Engineer: Which surface of the target, a bacterial NUDIX hydrolase, does this nanobody cover?

Analyst: A helix rich in acidic side chains, the neighbouring strands with their lysines and hydrophobic patches, and nearby loops. Structures and changes in binding alike come from computational modelling, not measurement.

Engineer: Here is the target: MTNEILHNEKYLQLKAYVRENGTKWVYAHRPNAKDIAVIVPVVKKEDGEYVLFLITKRPPIFSENRAKYCLELPAGLVGDVNKDEDILEAIKRELAEESGYIADKIKICSKKVSSSAGMTSETSTIALACIDGLKEHKEPTDNDGGVICQRKLVKKEDVFEFIKDFELQGNAIGAQTLSGLFYYFFGK

And the starting nanobody: EVQLVESGGGLVQPGGSLRLSCAASGFTFRFYDMSWVRQAPGKGLEWVSYIESYGDTKNYADSVKGRFTISRDNSKNTLYLQMNSLRAEDTASYYCARELYYDTGADVWGQGTLVTVSS

Computed backbone of the complex, before any changes:
């Protein structure tokens, strides 16, 4: 059994897993990818907890599905998952760059959460970030090349209704956004 | 149907005050940032003020800072603009607007309410 490269772009490969019987499973693969973290930023204020979402534009989602915006969580490349200390530092750094928030505590909720196993080899680590909303924070330094249109704080109690309202406008919800929210609401 | 209806405009002397209201219906008001925008006679649109959906962040154009106060009451689906120390150059039609997302701007507008500042 072998993995073949069918097409190679700078940031993405089309590959095939070739079975012993000669049949192929074609999939998308990130070359040189390290671990990816999806971060649930929980901002605590005097009146309760808020979740920070990113409202993004994803041209393939728009062109194929007519959804102009996507609801996402902060995410980024965080390095080698075999060193938990290194991954926590990387998660804090990615969060600060994309949101300006400095987390007090990071909790790893799950590793190797697949995004679309029929089509891609991608897995992600899901993390909760606990943020003191009363502390001074910084401005974000990374708009991901114009992908991030808005950073939106939503009260914990409003999250599900907000998602439904966002969908009613014809927009998309990221699968890993829902995965992160599962751990926020139901994980311990 | 999404609707925004402004009220509270009228004739006022320089130095006077007015409070504008904007009644929202047909959408979940507390999830949307809101703005006031004005248009003086014969001029283009001028952004006046912005308020975040929960009311935590407010911004003002330099021309109105210290004189105008934006607020909202999400339990009543109402946006407000308190205008103090009014000047002749504040004469305009005032519109409330629902902000969609950062790069899109406002997607729903009211019909406006006229404010005339004149002796």
């Amino acid at each position: 059994m072998t993995n073949e490269i069918l097409h190679n772009e700078k940031y993405l490969q089309l590959k095939a897993y070739v079975r012993e019987n000669g049949t192929k499973w074609v999939y998308a693969h990130r070359p040189n990818a390290k671990d990816i973290a999806v971060i649930v930023p929980v901002v605590k204020k005097e009146d309760g907890e808020y979740v920070l979402f990113l409202i993004t534009k994803r041209p393939p989602i728009f062109s194929e599905n007519r959804a102009k915006y996507c609801l996402e969580l902060p995410a980024g490349l965080v390095g080698d998952v075999n060193k938990d200390e290194d991954i926590l530092e990387a998660i804090k750094r990615e969060l600060a760059e994309e949101s300006g928030y400095i987390a007090d505590k990071i909790k790893i909720c799950s590793k190797k959460v697949s995004s679309s196993a029929g089509m891609t080899s991608e897995t992600s680590t899901i993390a909760l970030a606990c943020i003191d909303g009363l502390k001074e924070h910084k401005e974000p330094t990374d708009n991901d090349g114009g992908v991030i249109c808005q950073r939106k704080l939503v009260k914990k109690e409003d999250v599900f209704e907000f998602i439904k309202d966002f969908e009613l406008q014809g927009n998309a919800i990221g699968a890993q956004t829902l995965s992160g929210l599962f751990y926020y609401f139901f994980g311990k | 149907e999404v609707q925004l209806v402004e009220s509270g405009g009228g004739l006022v002397q320089p130095g006077g005050s007015l409070r504008l209201s904007c009644a929202a219906s047909g959408f979940t008001f507390r999830f949307y940032d809101m703005s006031w925008v004005r248009q003086a006679p014969g001029k283009g649109l001028e952004w006046v003020s912005y308020i975040e959906s929960y009311g935590d962040t407010k911004n003002y154009a330099d021309s109105v800072k210290g004189r105008f106060t934006i607020s909202r009451d999400n339990s009543k689906n109402t946006l407000y603009l308190q205008m103090n120390s009014l000047r002749a150059e504040d004469t305009a039609s005032y519109y409330c607007a629902r902000e969609l997302y950062y790069d899109t701007g406002a997607d729903v507008w009211g019909q406006g309410t006229l404010v005339t500042v004149s002796s």

Numbering is sequential along each chain, with no antibody scheme. Replacements are always in the binder. How does Y32F/L100D fare?

Analyst: In CDR1, Y32 hydrogen-bonds to target D165 and Q169, while L100 in CDR3 only grazes target Q150 and Q169. The candidate underperforms the starting design in silico. D100 gains a salt bridge to target K68 and a hydrogen bond to Y69, but F32 lacks the bonding hydroxyl, and binder D103 and T104 lose polar contacts. The losses may outweigh the gains.

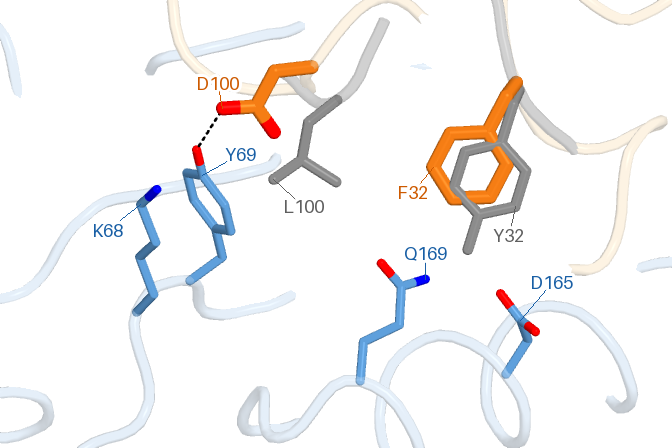
Y32F/L100D beside target K68, Y69, D165 and Q169, with old side chains gray, new ones orange and target residues blue. Each close-up shows one of several predicted models, with close polar atoms joined by dashes; only those that persist from model to model count as bonds in the text.

Engineer: What about F31T/Y54E?

Analyst: F31 lies against target D158, E161, F162 and D165, its backbone bonded to K152. Y54, in CDR2, rests on target Y50 and K155 and hydrogen-bonds to D158 and the K155 backbone. The pair is predicted to weaken binding sharply. No reliable pose emerges, plausibly because both aromatic rings are gone.

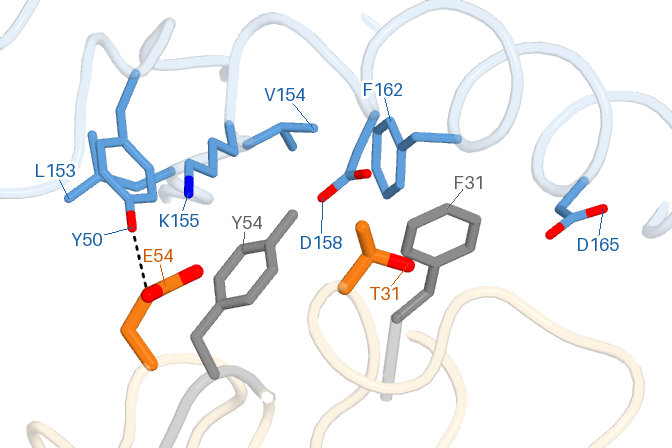
F31T/Y54E with target Y50, K155, D158, F162 and D165.

Engineer: And L100K/D103N?

Analyst: L100 has little contact, whereas D103 forms a salt bridge with target K57 and a hydrogen bond with Y69. This candidate underperforms badly in silico. Its placement is uncertain, though a more positive loop might suit the nearby target lysines poorly.

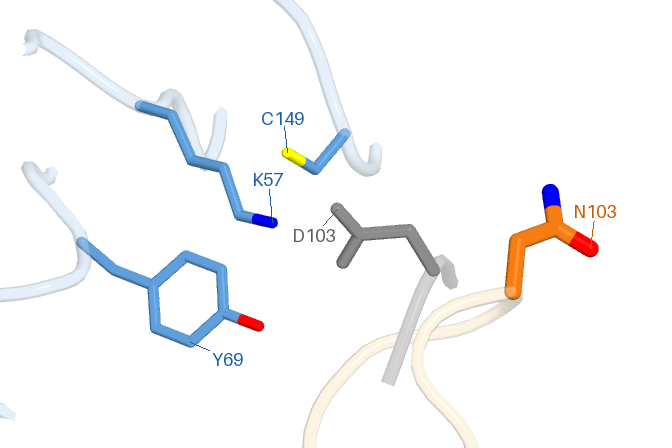
D103N, laid onto the earlier pose, near target K57, Y69 and C149.

Engineer: What does Y54W do?

Analyst: It swaps the tyrosine bonded to target D158 and the K155 backbone for a larger aromatic. Predicted binding weakens greatly. Tryptophan still covers target Y50 and K155 but loses the hydrogen bonds, suggesting that ring contact alone is insufficient.

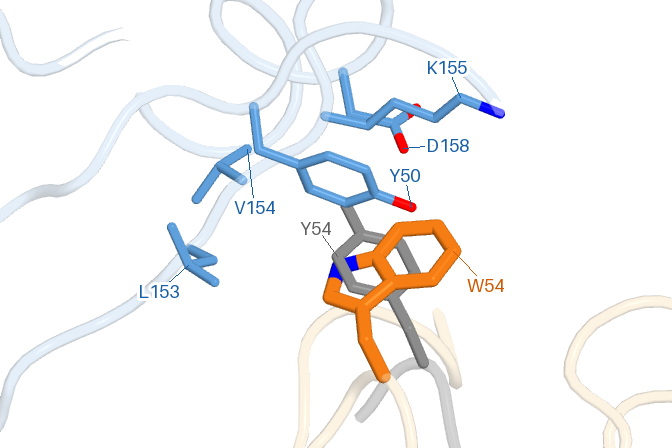
Y54W among target Y50, L153, V154, K155 and D158.

Engineer: How about R30K?

Analyst: R30, in CDR1, forms salt bridges with D158 and E161 on the target helix. Lysine outperforms it in silico, making this the current lead. The bridges persist, binder T28 gains a hydrogen bond to target D165, and binder Y101 reaches target C149 and Q150, although binder Y32 loses some contact. The slimmer cation may let the loops settle better.

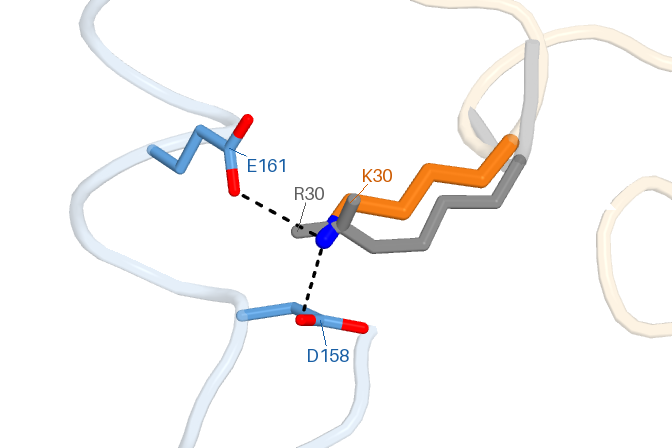
R30K facing target D158 and E161.

Engineer: With K30 in place, what happens with D103G?

Analyst: D103 sits against target K57, Y69 and C149, pairing with the lysine and hydrogen-bonding to the tyrosine. The replacement is predicted to weaken binding. Glycine makes no lasting contact and its CDR3 neighbours lose some too, so the aspartate probably helps hold this loop conformation.

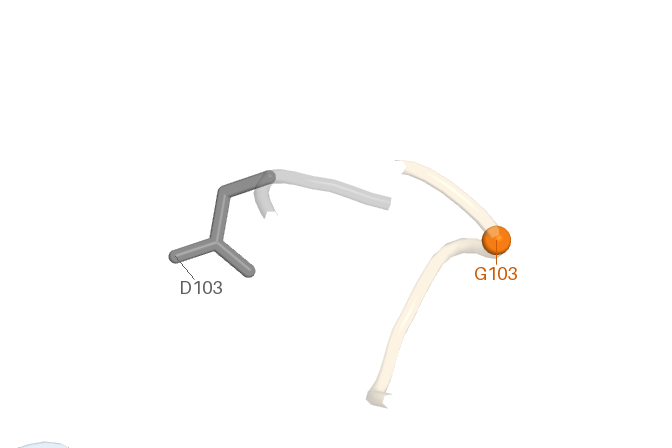
D103G, with the earlier binder laid onto the new pose.

Engineer: And F31V?

Analyst: F31 spans the target helix from D158 to D165. In silico, valine underperforms by a wide margin. It keeps the backbone bond to target K152, but its side chain reaches only F162. It seems too small to cover the helix face.

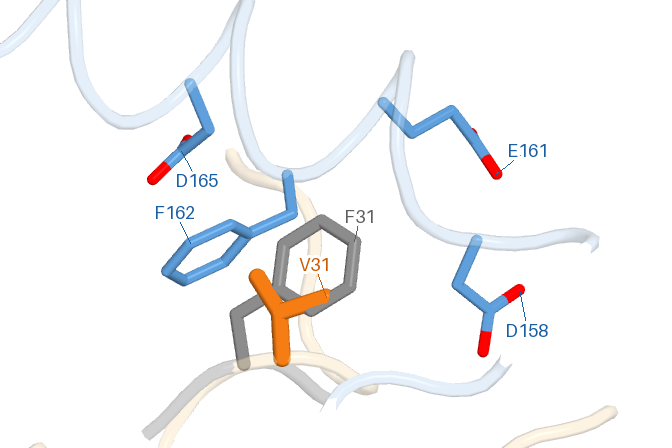
F31V against target D158, E161, F162 and D165.

Engineer: Where does L100T/Y102M land?

Analyst: In the current lead, L100 touches target Y69, and Y102 lies along C149 and Q150, bonded backbone to backbone with C149. The candidate underperforms in silico. T100 holds no contact, M102 turns toward target K57, K68 and Y69, and binder D103 loses its salt bridge. That rearrangement may be the cost, with either replacement responsible.

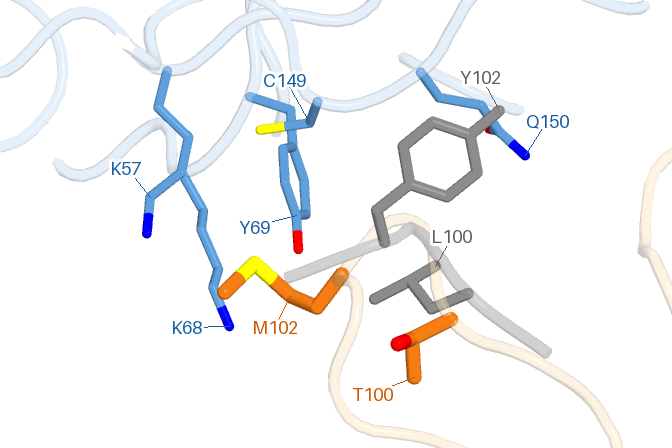
L100T/Y102M near target K57, K68, Y69, C149 and Q150.

Engineer: What about T28I/D56M?

Analyst: T28 in CDR1 hydrogen-bonds to target D165, and D56 in CDR2 forms a salt bridge with target K45. The pair is predicted to strengthen binding and joins K30 in the current lead. I28 leans on target E161 and D165, while M56 nestles against K45, Y50 and L153. Burying nonpolar surface may be worth more than the old polar links, though the credit cannot be divided.

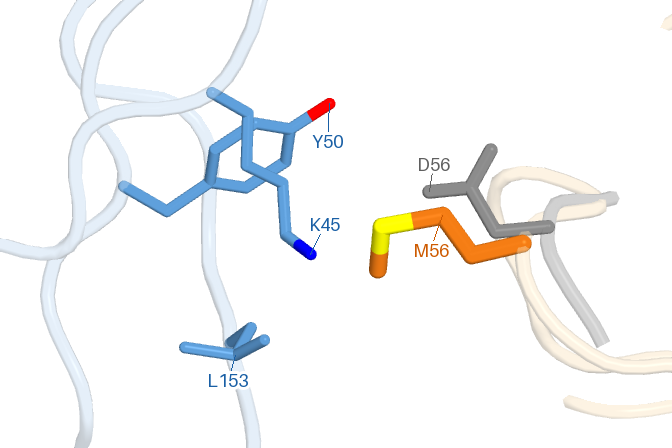
D56M beside target K45, Y50 and L153.

Engineer: From there, what does L100S do?

Analyst: L100 now only skims target Y69 and Q150. Serine underperforms in silico. It just brushes Q150, while elsewhere some contacts form and others break, including the salt bridge from binder D33 to target K152. Any effect is probably indirect, through loop positioning.

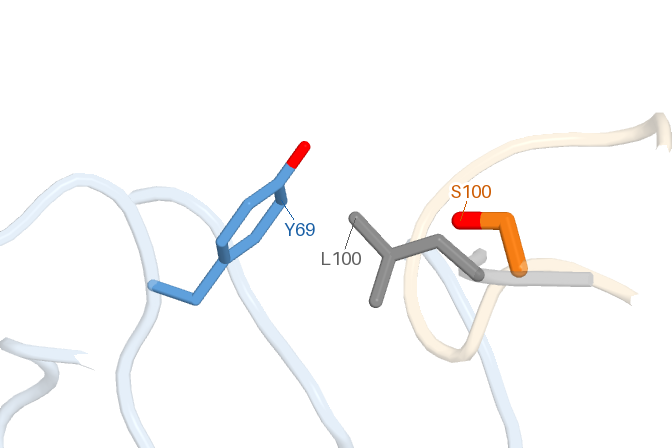
L100S near target Y69.

Engineer: And Y101L/D103G?

Analyst: Y101 rests against target I55, Y69, Q150 and F166, and D103 still engages K57 and Y69. Together the replacements are predicted to weaken binding. Both new residues touch the target only lightly, and binder T104 loses its bond to target Y69. D103G was unfavorable alone, so leucine need not be at fault.

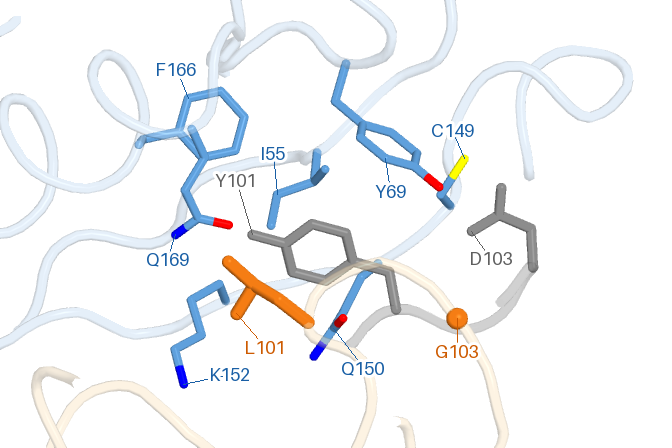
Y101L/D103G with target I55, Y69, Q150, K152 and F166.

Engineer: How does Y54W/L100R compare?

Analyst: Y54 lies on target Y50, V154 and K155 with its hydrogen bonds intact, and L100 remains peripheral. The candidate underperforms heavily in silico. The model cannot place it with confidence. Tryptophan's earlier showing could account for that, leaving arginine's role unclear.

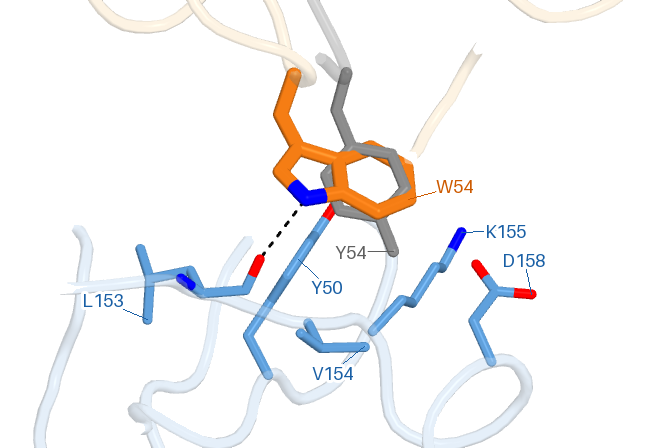
Y54W beside target Y50, V154, K155 and D158.

Engineer: What of Y32K/D33E?

Analyst: Y32 hydrogen-bonds to target D165, and D33 pairs with target K152. Predicted binding is essentially unchanged, so the current lead stays. K32 bonds to target Q169 instead, while E33 keeps the salt bridge and adds a hydrogen bond to Q150. Preserving polar contacts may be why the pair is tolerated.

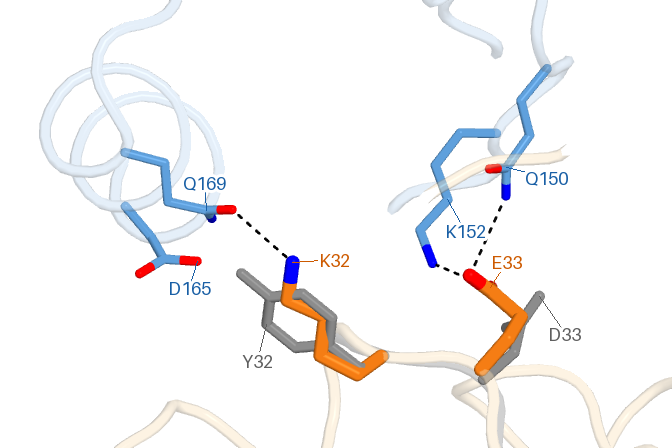
Y32K/D33E with target Q150, K152, D165 and Q169.

Engineer: And L100S/Y101L?

Analyst: L100 grazes target Y69 and Q150, while Y101 contacts those along with I55 and F166. This combination outperforms the current lead in silico and takes its place. S100 stays peripheral, L101 fits against target I55, K152 and F162, and binder Y102 also reaches I55. Since serine alone was unfavorable, the gain probably needs leucine and the repacking of CDR3, but whether leucine would suffice alone is unknown.

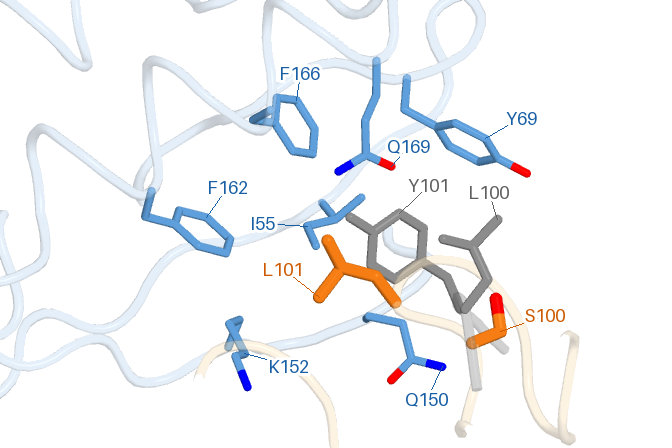
L100S/Y101L near target I55, Y69, Q150, K152, F162 and F166.

Engineer: What does Y54D/D103V give?

Analyst: Y54 retains its ring contacts and hydrogen bonds, while D103 now bonds through its backbone to target Q150. The prediction is much weaker binding. D54 loses its hold on the target, V103 makes only glancing contact, and binder D33 loses its salt bridge. Losing the tyrosine, with an acid left near target D158, is a likely contributor, though valine may share the blame.

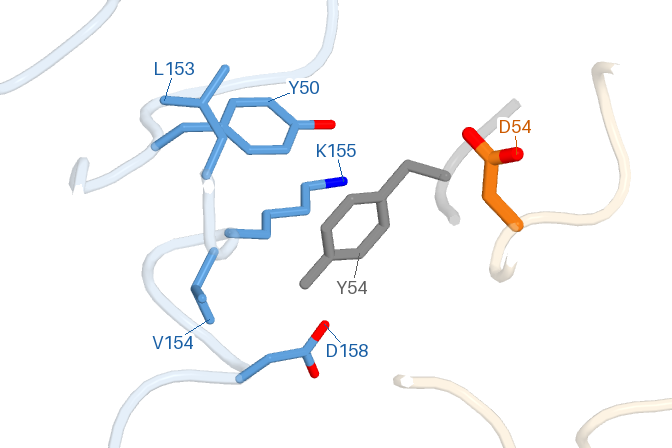
Y54D near target Y50, V154, K155 and D158.

Engineer: Which design is best overall?

Analyst: The one carrying T28I/R30K/D56M/L100S/Y101L, which far outperforms the start in silico and has a confidently predicted interface.

Its sequence is: EVQLVESGGGLVQPGGSLRLSCAASGFIFKFYDMSWVRQAPGKGLEWVSYIESYGMTKNYADSVKGRFTISRDNSKNTLYLQMNSLRAEDTASYYCARESLYDTGADVWGQGTLVTVSS

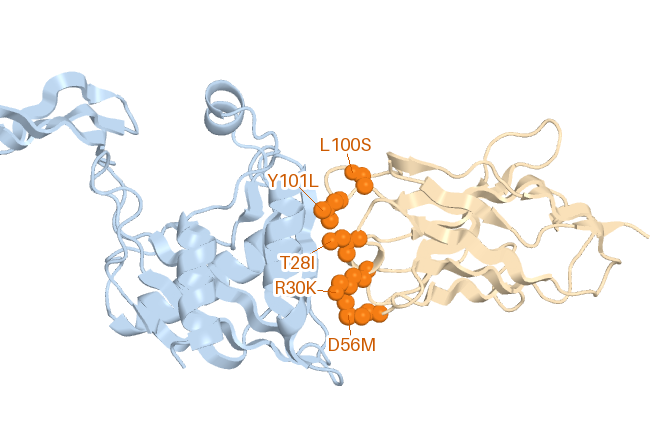
The whole final complex, with the target pale blue, the binder pale orange and side chains that differ from the start as orange spheres.

Engineer: So what does this target want from a binder?

Analyst: The predictions favor aromatic anchors: F31 across the target helix, and Y54 over target Y50 and K155, bonded to D158 and the K155 backbone. They favor a cation at binder position 30, lysine over arginine, facing target D158 and E161, and are consistent with an acid at 33 facing target K152. Nonpolar I28 and M56 do well as a pair, as does L101 with a small S100. In that arrangement, binder Y102 lies against target I55, Y69 and F166 and bonds to Q169 and N171.

The computed results argue against shrinking F31, replacing Y54 even with tryptophan, or giving up D103. Every candidate with a charge at binder position 100 also underperforms, though always alongside another replacement. CDR3 replacements are best judged in combination, because a change there can shift the contacts of the whole loop.